Researcher: The target is a DUF2750 domain-containing protein from Pseudoalteromonas: MNDLELESEVVNFVTVVKQSEQVWALGAEDGGFVIVESNQFEESDVLLLWADESAALEQCKDEWEEFKPIAIDLDSLLDEWVEDLRDDNALIGINWNNDNVCVEIEPVSLARALAD

The starting design is an 87-residue minibinder: SEEEELDRLMREELGRMYQRLKAMMAELRALEGQGEEYEALYQEYQQLYQEYRRLYAERNRRVMAAARAARAAGEGGPARAWSFRRR

The predicted pose of the binder on its target:
Amino acid sequence: MNDLELESEVVNFVTVVKQSEQVWALGAEDGGFVIVESNQFEESDVLLLWADESAALEQCKDEWEEFKPIAIDLDSLLDEWVEDLRDDNALIGINWNNDNVCVEIEPVSLARALAD
Amino acid sequence: SEEEELDRLMREELGRMYQRLKAMMAELRALEGQGEEYEALYQEYQQLYQEYRRLYAERNRRVMAAARAARAAGEGGPARAWSFRRR
């Protein structure tokens, strides 16, 4: 699930995450995590992840003011979350920004890039 | 409703664009980054990618606006465009 510009964004995410060994999601007080609907596949959930805490925190505003960045260590992402997301036919959305755009990627594809 | 139908149409178009982008990328890789065919396809790819980004952003803006309106009317929980996972 790559294209030339989307590959650049994925490569940047992977580079940062390999170094920090963690990713960031937005968590609710009751223990849930922010998901959005896929723009590409009907009825597929997209779990939003950021490479940087500050990028995630920047999105905790307006409608998302009540959420907080939650760190997920890389080992947990690869060993547990990817499998759970596959079982749910869910995708990962990388680096949702102020223009309401992210890169949607299959969990296995992201895991492969992170394991290299 | 008309909003739901427009949303479905936008999502279908985004899906088609994404599949075309994937196919173009595979072709660009097979051309190994050189030649007139590569350059022409790369230009088409860039144009489609920009259209895809624009429509992607537009659809998400509509989804967020609808969620905001529903919250103001007291119709929903935390948010429809950002539901949490309870697993």

What does the site look like?

Modeller: It is acidic, with hydrophobic patches. The binder's two helices lie across target residues D3 to E7, E37 to E42 and W96 to E104. The end of helix 2 reaches target E63 and W64, and a loop at the binder's tail touches target F33. Every structure and every effect on binding here is computed from a model of the interface, not measured.

Researcher: Say we put R11P, Q19I and L21Q into the binder. Gain, loss, or no real change?

Modeller: A predicted loss, with no reliable placement of the binder. Of these helix 1 residues, only R11 has steady partners beforehand, target N39 and E42. Proline may disrupt the helix, though the three substitutions cannot be separated.

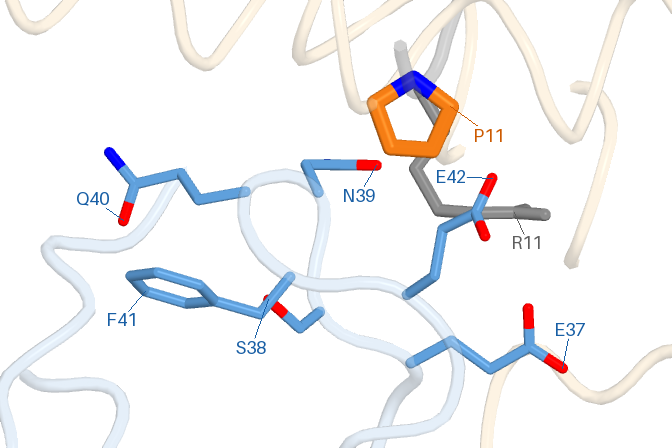
R11P beside target E37 to E42, with the old side chain gray, the new one orange and target residues blue. Here and below, any dashes link polar atoms that lie close in one sampled model; the discussion ignores those that don't recur across predictions.

Researcher: Does L14V weaken or strengthen the grip?

Modeller: Neither, the predicted grip is essentially unchanged. Valine rests against target N39 from helix 1 as leucine does, so a shorter hydrophobic side chain seems adequate. The starting design remains the running best.

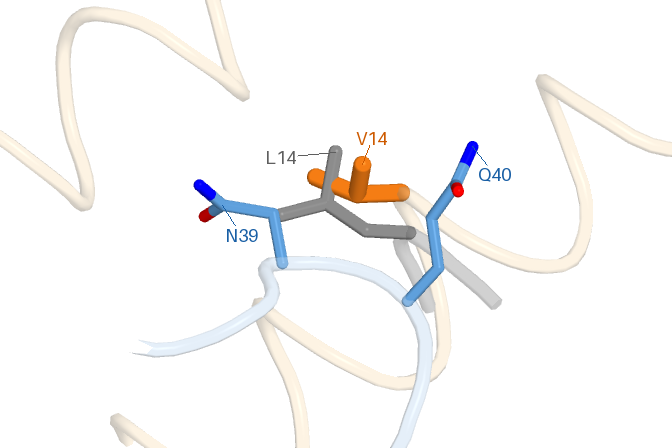
L14V near target N39 and Q40.

Researcher: What is the expected affinity change for M25F?

Modeller: A predicted decrease. M25 in helix 1 lies against target D3 and L4, whereas the mutant has no dependable pose. A rigid ring may fit there less readily than a flexible chain.

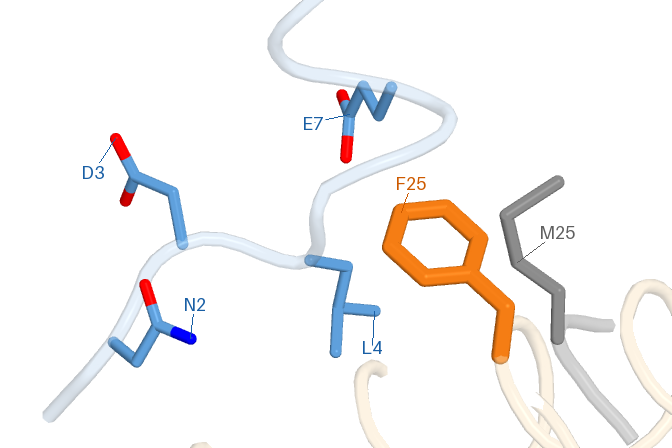
M25F with target N2, D3, L4 and E7.

Researcher: Does N60S with A81E improve binding, or is it a liability?

Modeller: It improves predicted binding, and this mutant becomes the running best. In helix 2, serine keeps the hydrogen bond to the target's N100 backbone while giving up asparagine's contacts with N39 and W96. In the tail, E81 reaches target A28 and F67, where alanine has no steady partner, although it also nears the acidic D30 and E66. Either substitution could be responsible.

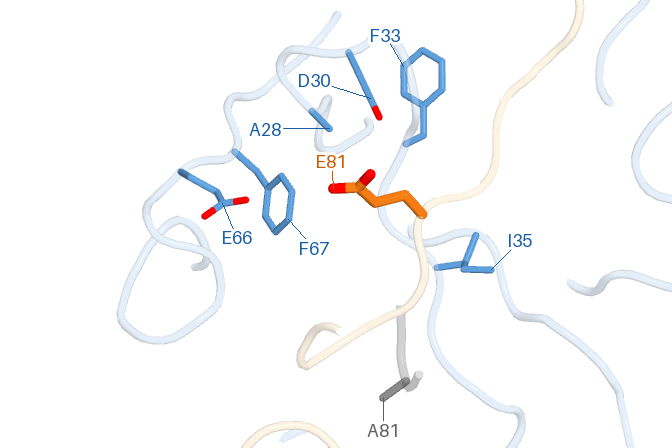
A81E near target A28, D30, E66 and F67, with the old binder laid onto the new pose.

Researcher: How do Y52Q, Y56V and R71L together alter the interaction?

Modeller: The modelled interaction is greatly diminished, and the binder shifts. Along helix 2, Q52 loses tyrosine's hydrogen bond to target Q40, and V56 keeps target V101 but loses N39 and E104. R71 only grazes the target to begin with, so the missing tyrosines are the likelier cause.

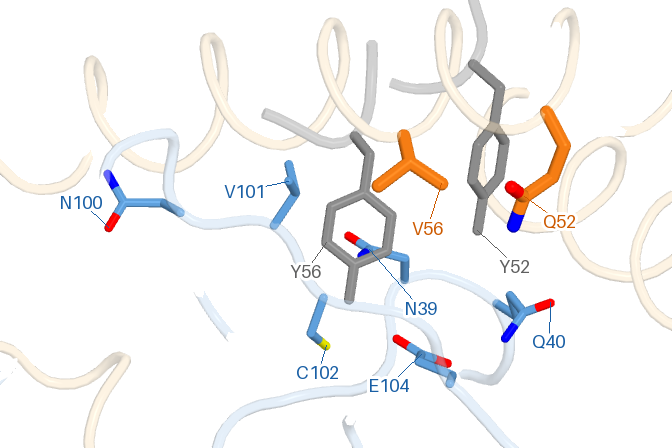
Y56V and Y52Q with target N39, Q40, V101 and E104.

Researcher: Say we introduce Y56E alone. Gain, loss, or little change?

Modeller: A large predicted loss, leaving no trustworthy pose. Binder Y56 sits against target N39, V101 and E104 and hydrogen-bonds to E104. Glutamate removes the ring and presumably sets one negative charge against another.

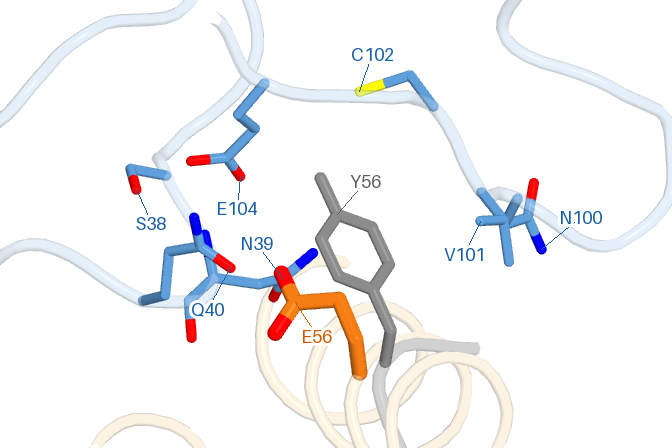
Y56E laid onto the earlier design's pose, near target N39, V101 and E104.

Researcher: Do Y18N and R86L weaken or strengthen the hold on the target?

Modeller: They are predicted to weaken it. N18 in helix 1 still touches target Q40 and adds a hydrogen bond to it, while L86 in the tail settles onto target W81, which arginine only brushes. These contacts do not explain the loss.

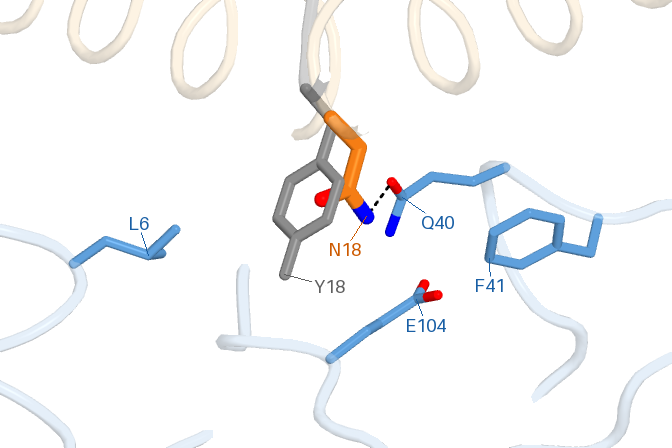
Y18N among target L6, Q40, F41 and E104.

Researcher: What affinity change is expected from L28K with Y42I?

Modeller: A computed decrease. K28 in helix 1 and I42 in helix 2 both gain contact with target L4, and K28 forms a salt bridge with target E7, where neither old residue has a steady partner in the running best. However, binder R80 loses its backbone pairing with target I35, and binder A79 leaves target W64. The losses in the tail may outweigh the local gains.

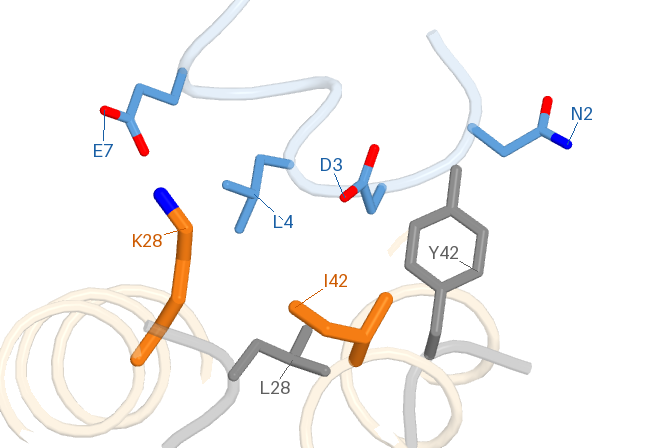
L28K and Y42I beside target N2, D3, L4 and E7.

Researcher: Is S60Q an improvement or a liability?

Modeller: A serious liability in the prediction. Glutamine reaches target N39, W96 and the E37 backbone but gives up serine's hydrogen bond to the N100 backbone. Asparagine makes that bond too, which suggests glutamine is too long for this spot.

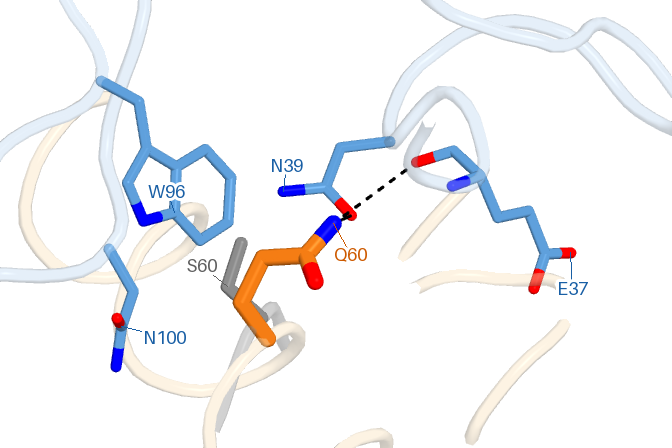
S60Q with target E37, N39, W96 and N100.

Researcher: How does F84P alter the interaction?

Modeller: The predicted interaction is greatly enhanced, and F84P joins N60S and A81E in the running best. Proline keeps the tail against target F33 and W81, dropping phenylalanine's contact with target D84. Binder A79 moves onto target F67, and binder R68 gains a salt bridge with target D62. Proline's restricted backbone may hold the loop in a suitable shape.

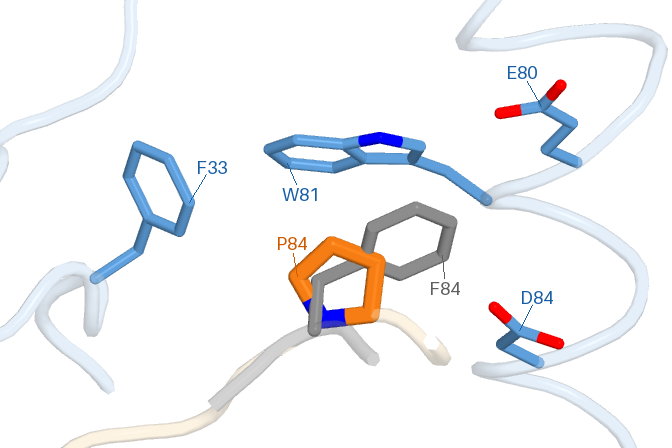
F84P beside target F33, E80, W81 and D84.

Researcher: Say we engineer in G15H, Y49N and R53M. Gain, loss, or no real change?

Modeller: No real change is predicted. H15 in helix 1 gains packing against target Q40 and F41. In helix 2, position 49 trades target E7 for E5, and M53 touches target L6 in place of arginine's bonds to E9 and the C102 backbone. Gains and losses may cancel, and none of these is kept.

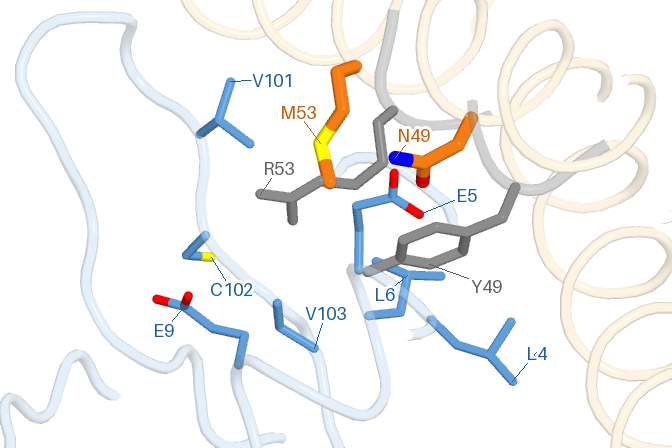
R53M and Y49N near target E5, L6, E9 and C102.

Researcher: Would K22Q with P84W loosen or tighten the grip?

Modeller: Loosen it, by prediction. Position 22 in helix 1 loses its salt bridge with target E106. W84 leaves target F33, keeps W81 and reaches D84, L85 and D88, while binder R80 loses its backbone pairing with target I35. A displaced tail is a plausible cause, but either substitution could contribute.

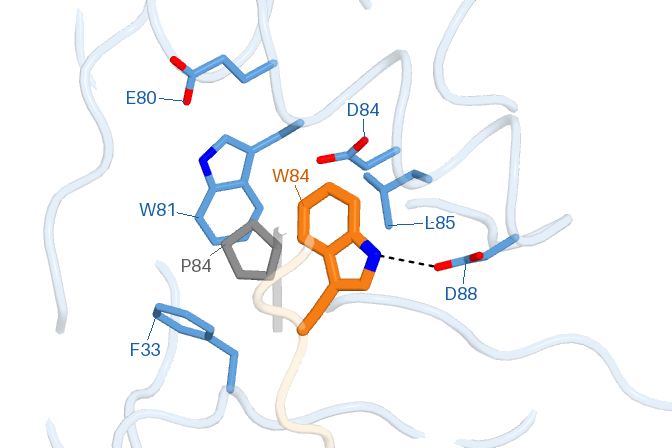
P84W with target F33, W81, D84, L85 and D88.

Researcher: What is the expected affinity change for E81Q?

Modeller: None to speak of is predicted, so binder E81 stays. Glutamine keeps target G32 and F67, adds F33 and removes the like-charge pairing with D30. That repulsion apparently costs little.

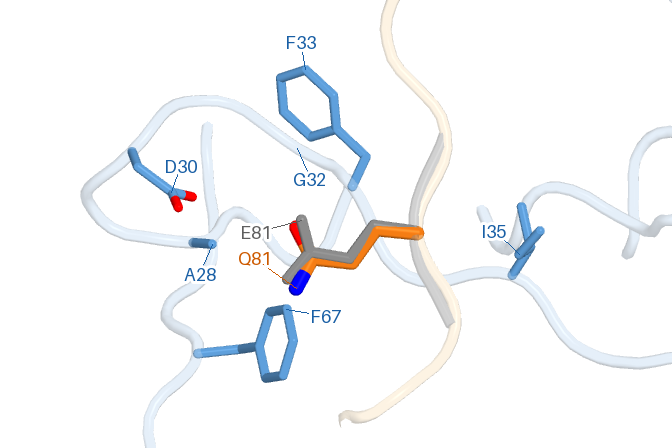
E81Q near target D30, G32, F33 and F67.

Researcher: Does Y56E with R80K help binding or hurt it?

Modeller: It hurts predicted binding badly. K80 preserves arginine's contacts with target I35 and D45. E56 still touches target N39 and V101, but faces E104 with a like charge instead of a hydrogen bond, and binder R11 and L14 lose contact with target N39. Given its effect alone, Y56E is the likely cause.

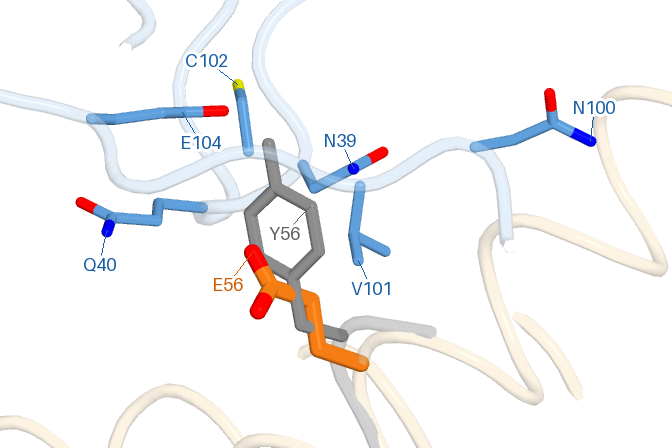
Y56E beside target N39, V101 and E104.

Researcher: How do M25E and P84W change the interaction?

Modeller: They leave the modelled interaction about as strong, and neither is kept. E25 retains methionine's contact with target L6, adds L4 and hydrogen-bonds to the backbone of E5 and L6, despite the nearby E7. W84 keeps target W81 but loses F33. The new bonds may offset a cost in the tail, though P84W never appears alone.

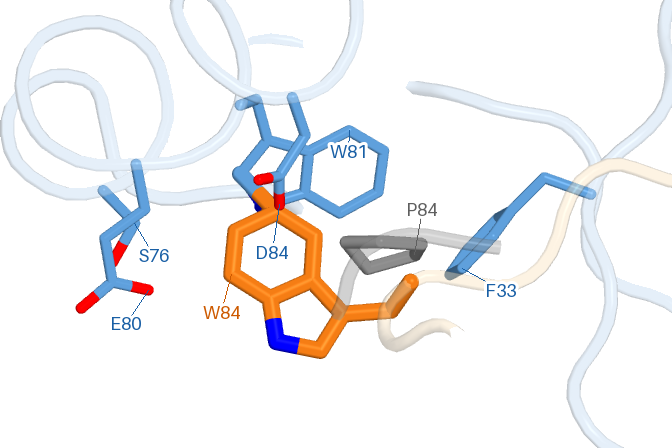
P84W near target F33, E80, W81 and D84.

Researcher: Suppose we make R80H and R85V. Gain, loss, or neither?

Modeller: A predicted loss. Both tail positions keep their backbone hydrogen bonds, to target I35 and D84 respectively, but their salt bridges with target D45 and D88 disappear. So does the one between binder R68 and target D62. Removing positive charge plausibly hurts on this acidic surface, though neither substitution is isolated.

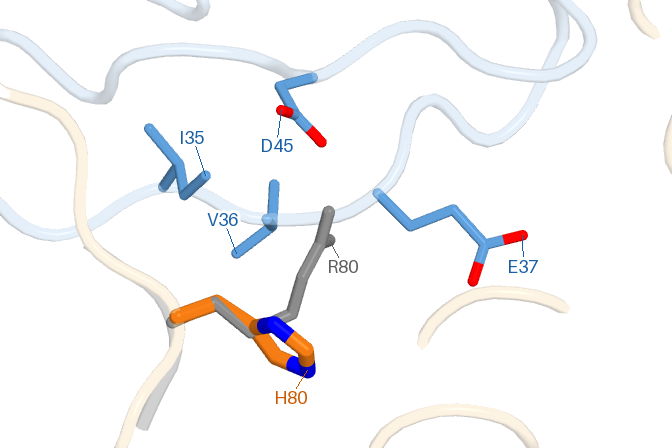
R80H with target I35, V36, E37 and D45.

Researcher: Does Y56W weaken or strengthen the grip?

Modeller: Neither, the computed grip is much the same, and Y56 stays. Tryptophan loses the hydrogen bond to target E104 but still covers N39, V101 and E104, extends to Q40 and C102, and bonds to the N100 backbone. Another aromatic ring seems able to do the job.

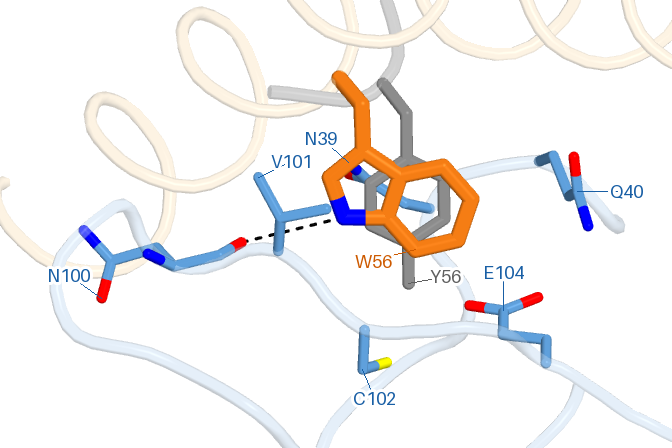
Y56W among target N39, Q40, N100, V101, C102 and E104.

Researcher: What affinity change should we expect from D7L, L14I and K22M?

Modeller: A predicted increase, and all three helix 1 substitutions enter the running best. Position 7 has no steady partner either way, and I14 touches target N39 and Q40 as leucine does. M22 exchanges the salt bridge with target E106 for packing against L6, while binder Y42 and Y45 gain hydrogen bonds to the target backbone at D3 and E5. A closer fit around the target's N-terminus may explain it, but no single substitution can take the credit.

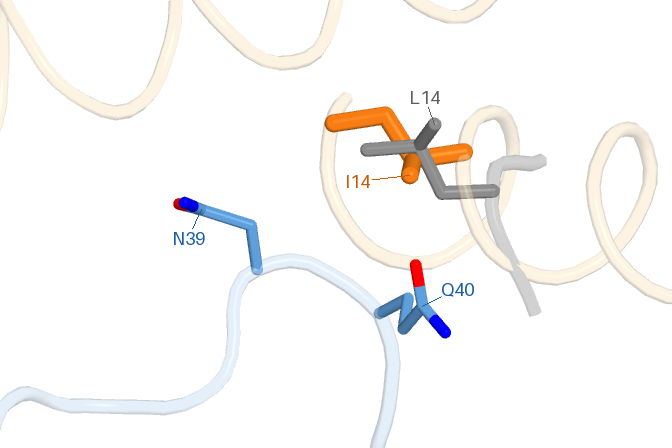
L14I beside target N39 and Q40.

Researcher: Is Y56F with R80N an improvement or a liability?

Modeller: Neither, it is predicted to be neutral and is not carried forward. F56 keeps the packing against target N39, V101 and E104 without tyrosine's hydrogen bond. N80 keeps the backbone pairing with target I35 without the salt bridge to D45. The ring and the backbone pairing therefore seem to matter more than those side-chain bonds.

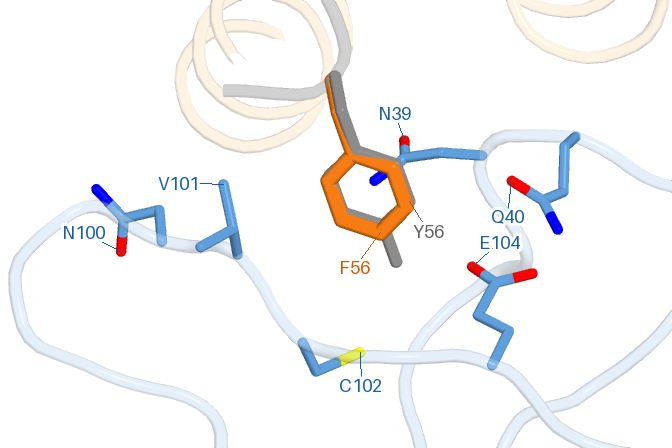
Y56F with target N39, V101, C102 and E104.

Researcher: Which design ranks best overall?

Modeller: The one carrying D7L, L14I, K22M, N60S, A81E and F84P. It is predicted to bind far better than the start, with a confidently modelled interface.

Its sequence is: SEEEELLRLMREEIGRMYQRLMAMMAELRALEGQGEEYEALYQEYQQLYQEYRRLYAERSRRVMAAARAARAAGEGGPAREWSPRRR

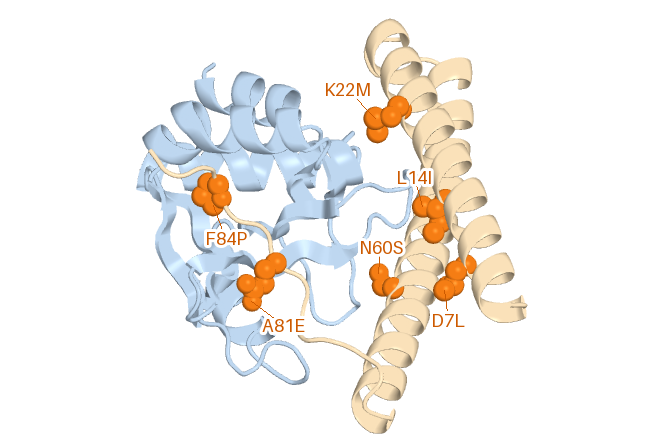
The whole final complex, with the target pale blue, the binder pale orange and side chains that differ from the start as orange spheres.

Researcher: What does this target want from a binder?

Modeller: In helix 2, the predictions favor an aromatic ring at position 56, lying against target N39, V101 and E104. Tyrosine, tryptophan and apparently phenylalanine all serve. Nearby, they favor a short polar side chain at binder position 60 that can hydrogen-bond to the target's N100 backbone.

Around target L4 and L6, the favored design places hydrophobic side chains, including M22 and M25, with tyrosines at 42 and 45 bonding to the target backbone. Binder position 14 accepts several aliphatic side chains against target N39.

In the tail, the predictions favor proline at 84 against target F33 and W81, and backbone pairing between binder position 80 and target I35. Some positive charge facing the target's acids also seems useful, as with binder R85 beside target D88.

They disfavor glutamate at binder position 56 and glutamine at 60 strongly, and phenylalanine at 25 as well. On the less direct evidence of combined substitutions, they also argue against proline within helix 1, against removing the rings at 52 and 56, and against replacing both R80 and R85. Added local contacts are no guarantee of better predicted binding, especially when the tail loses its backbone pairing.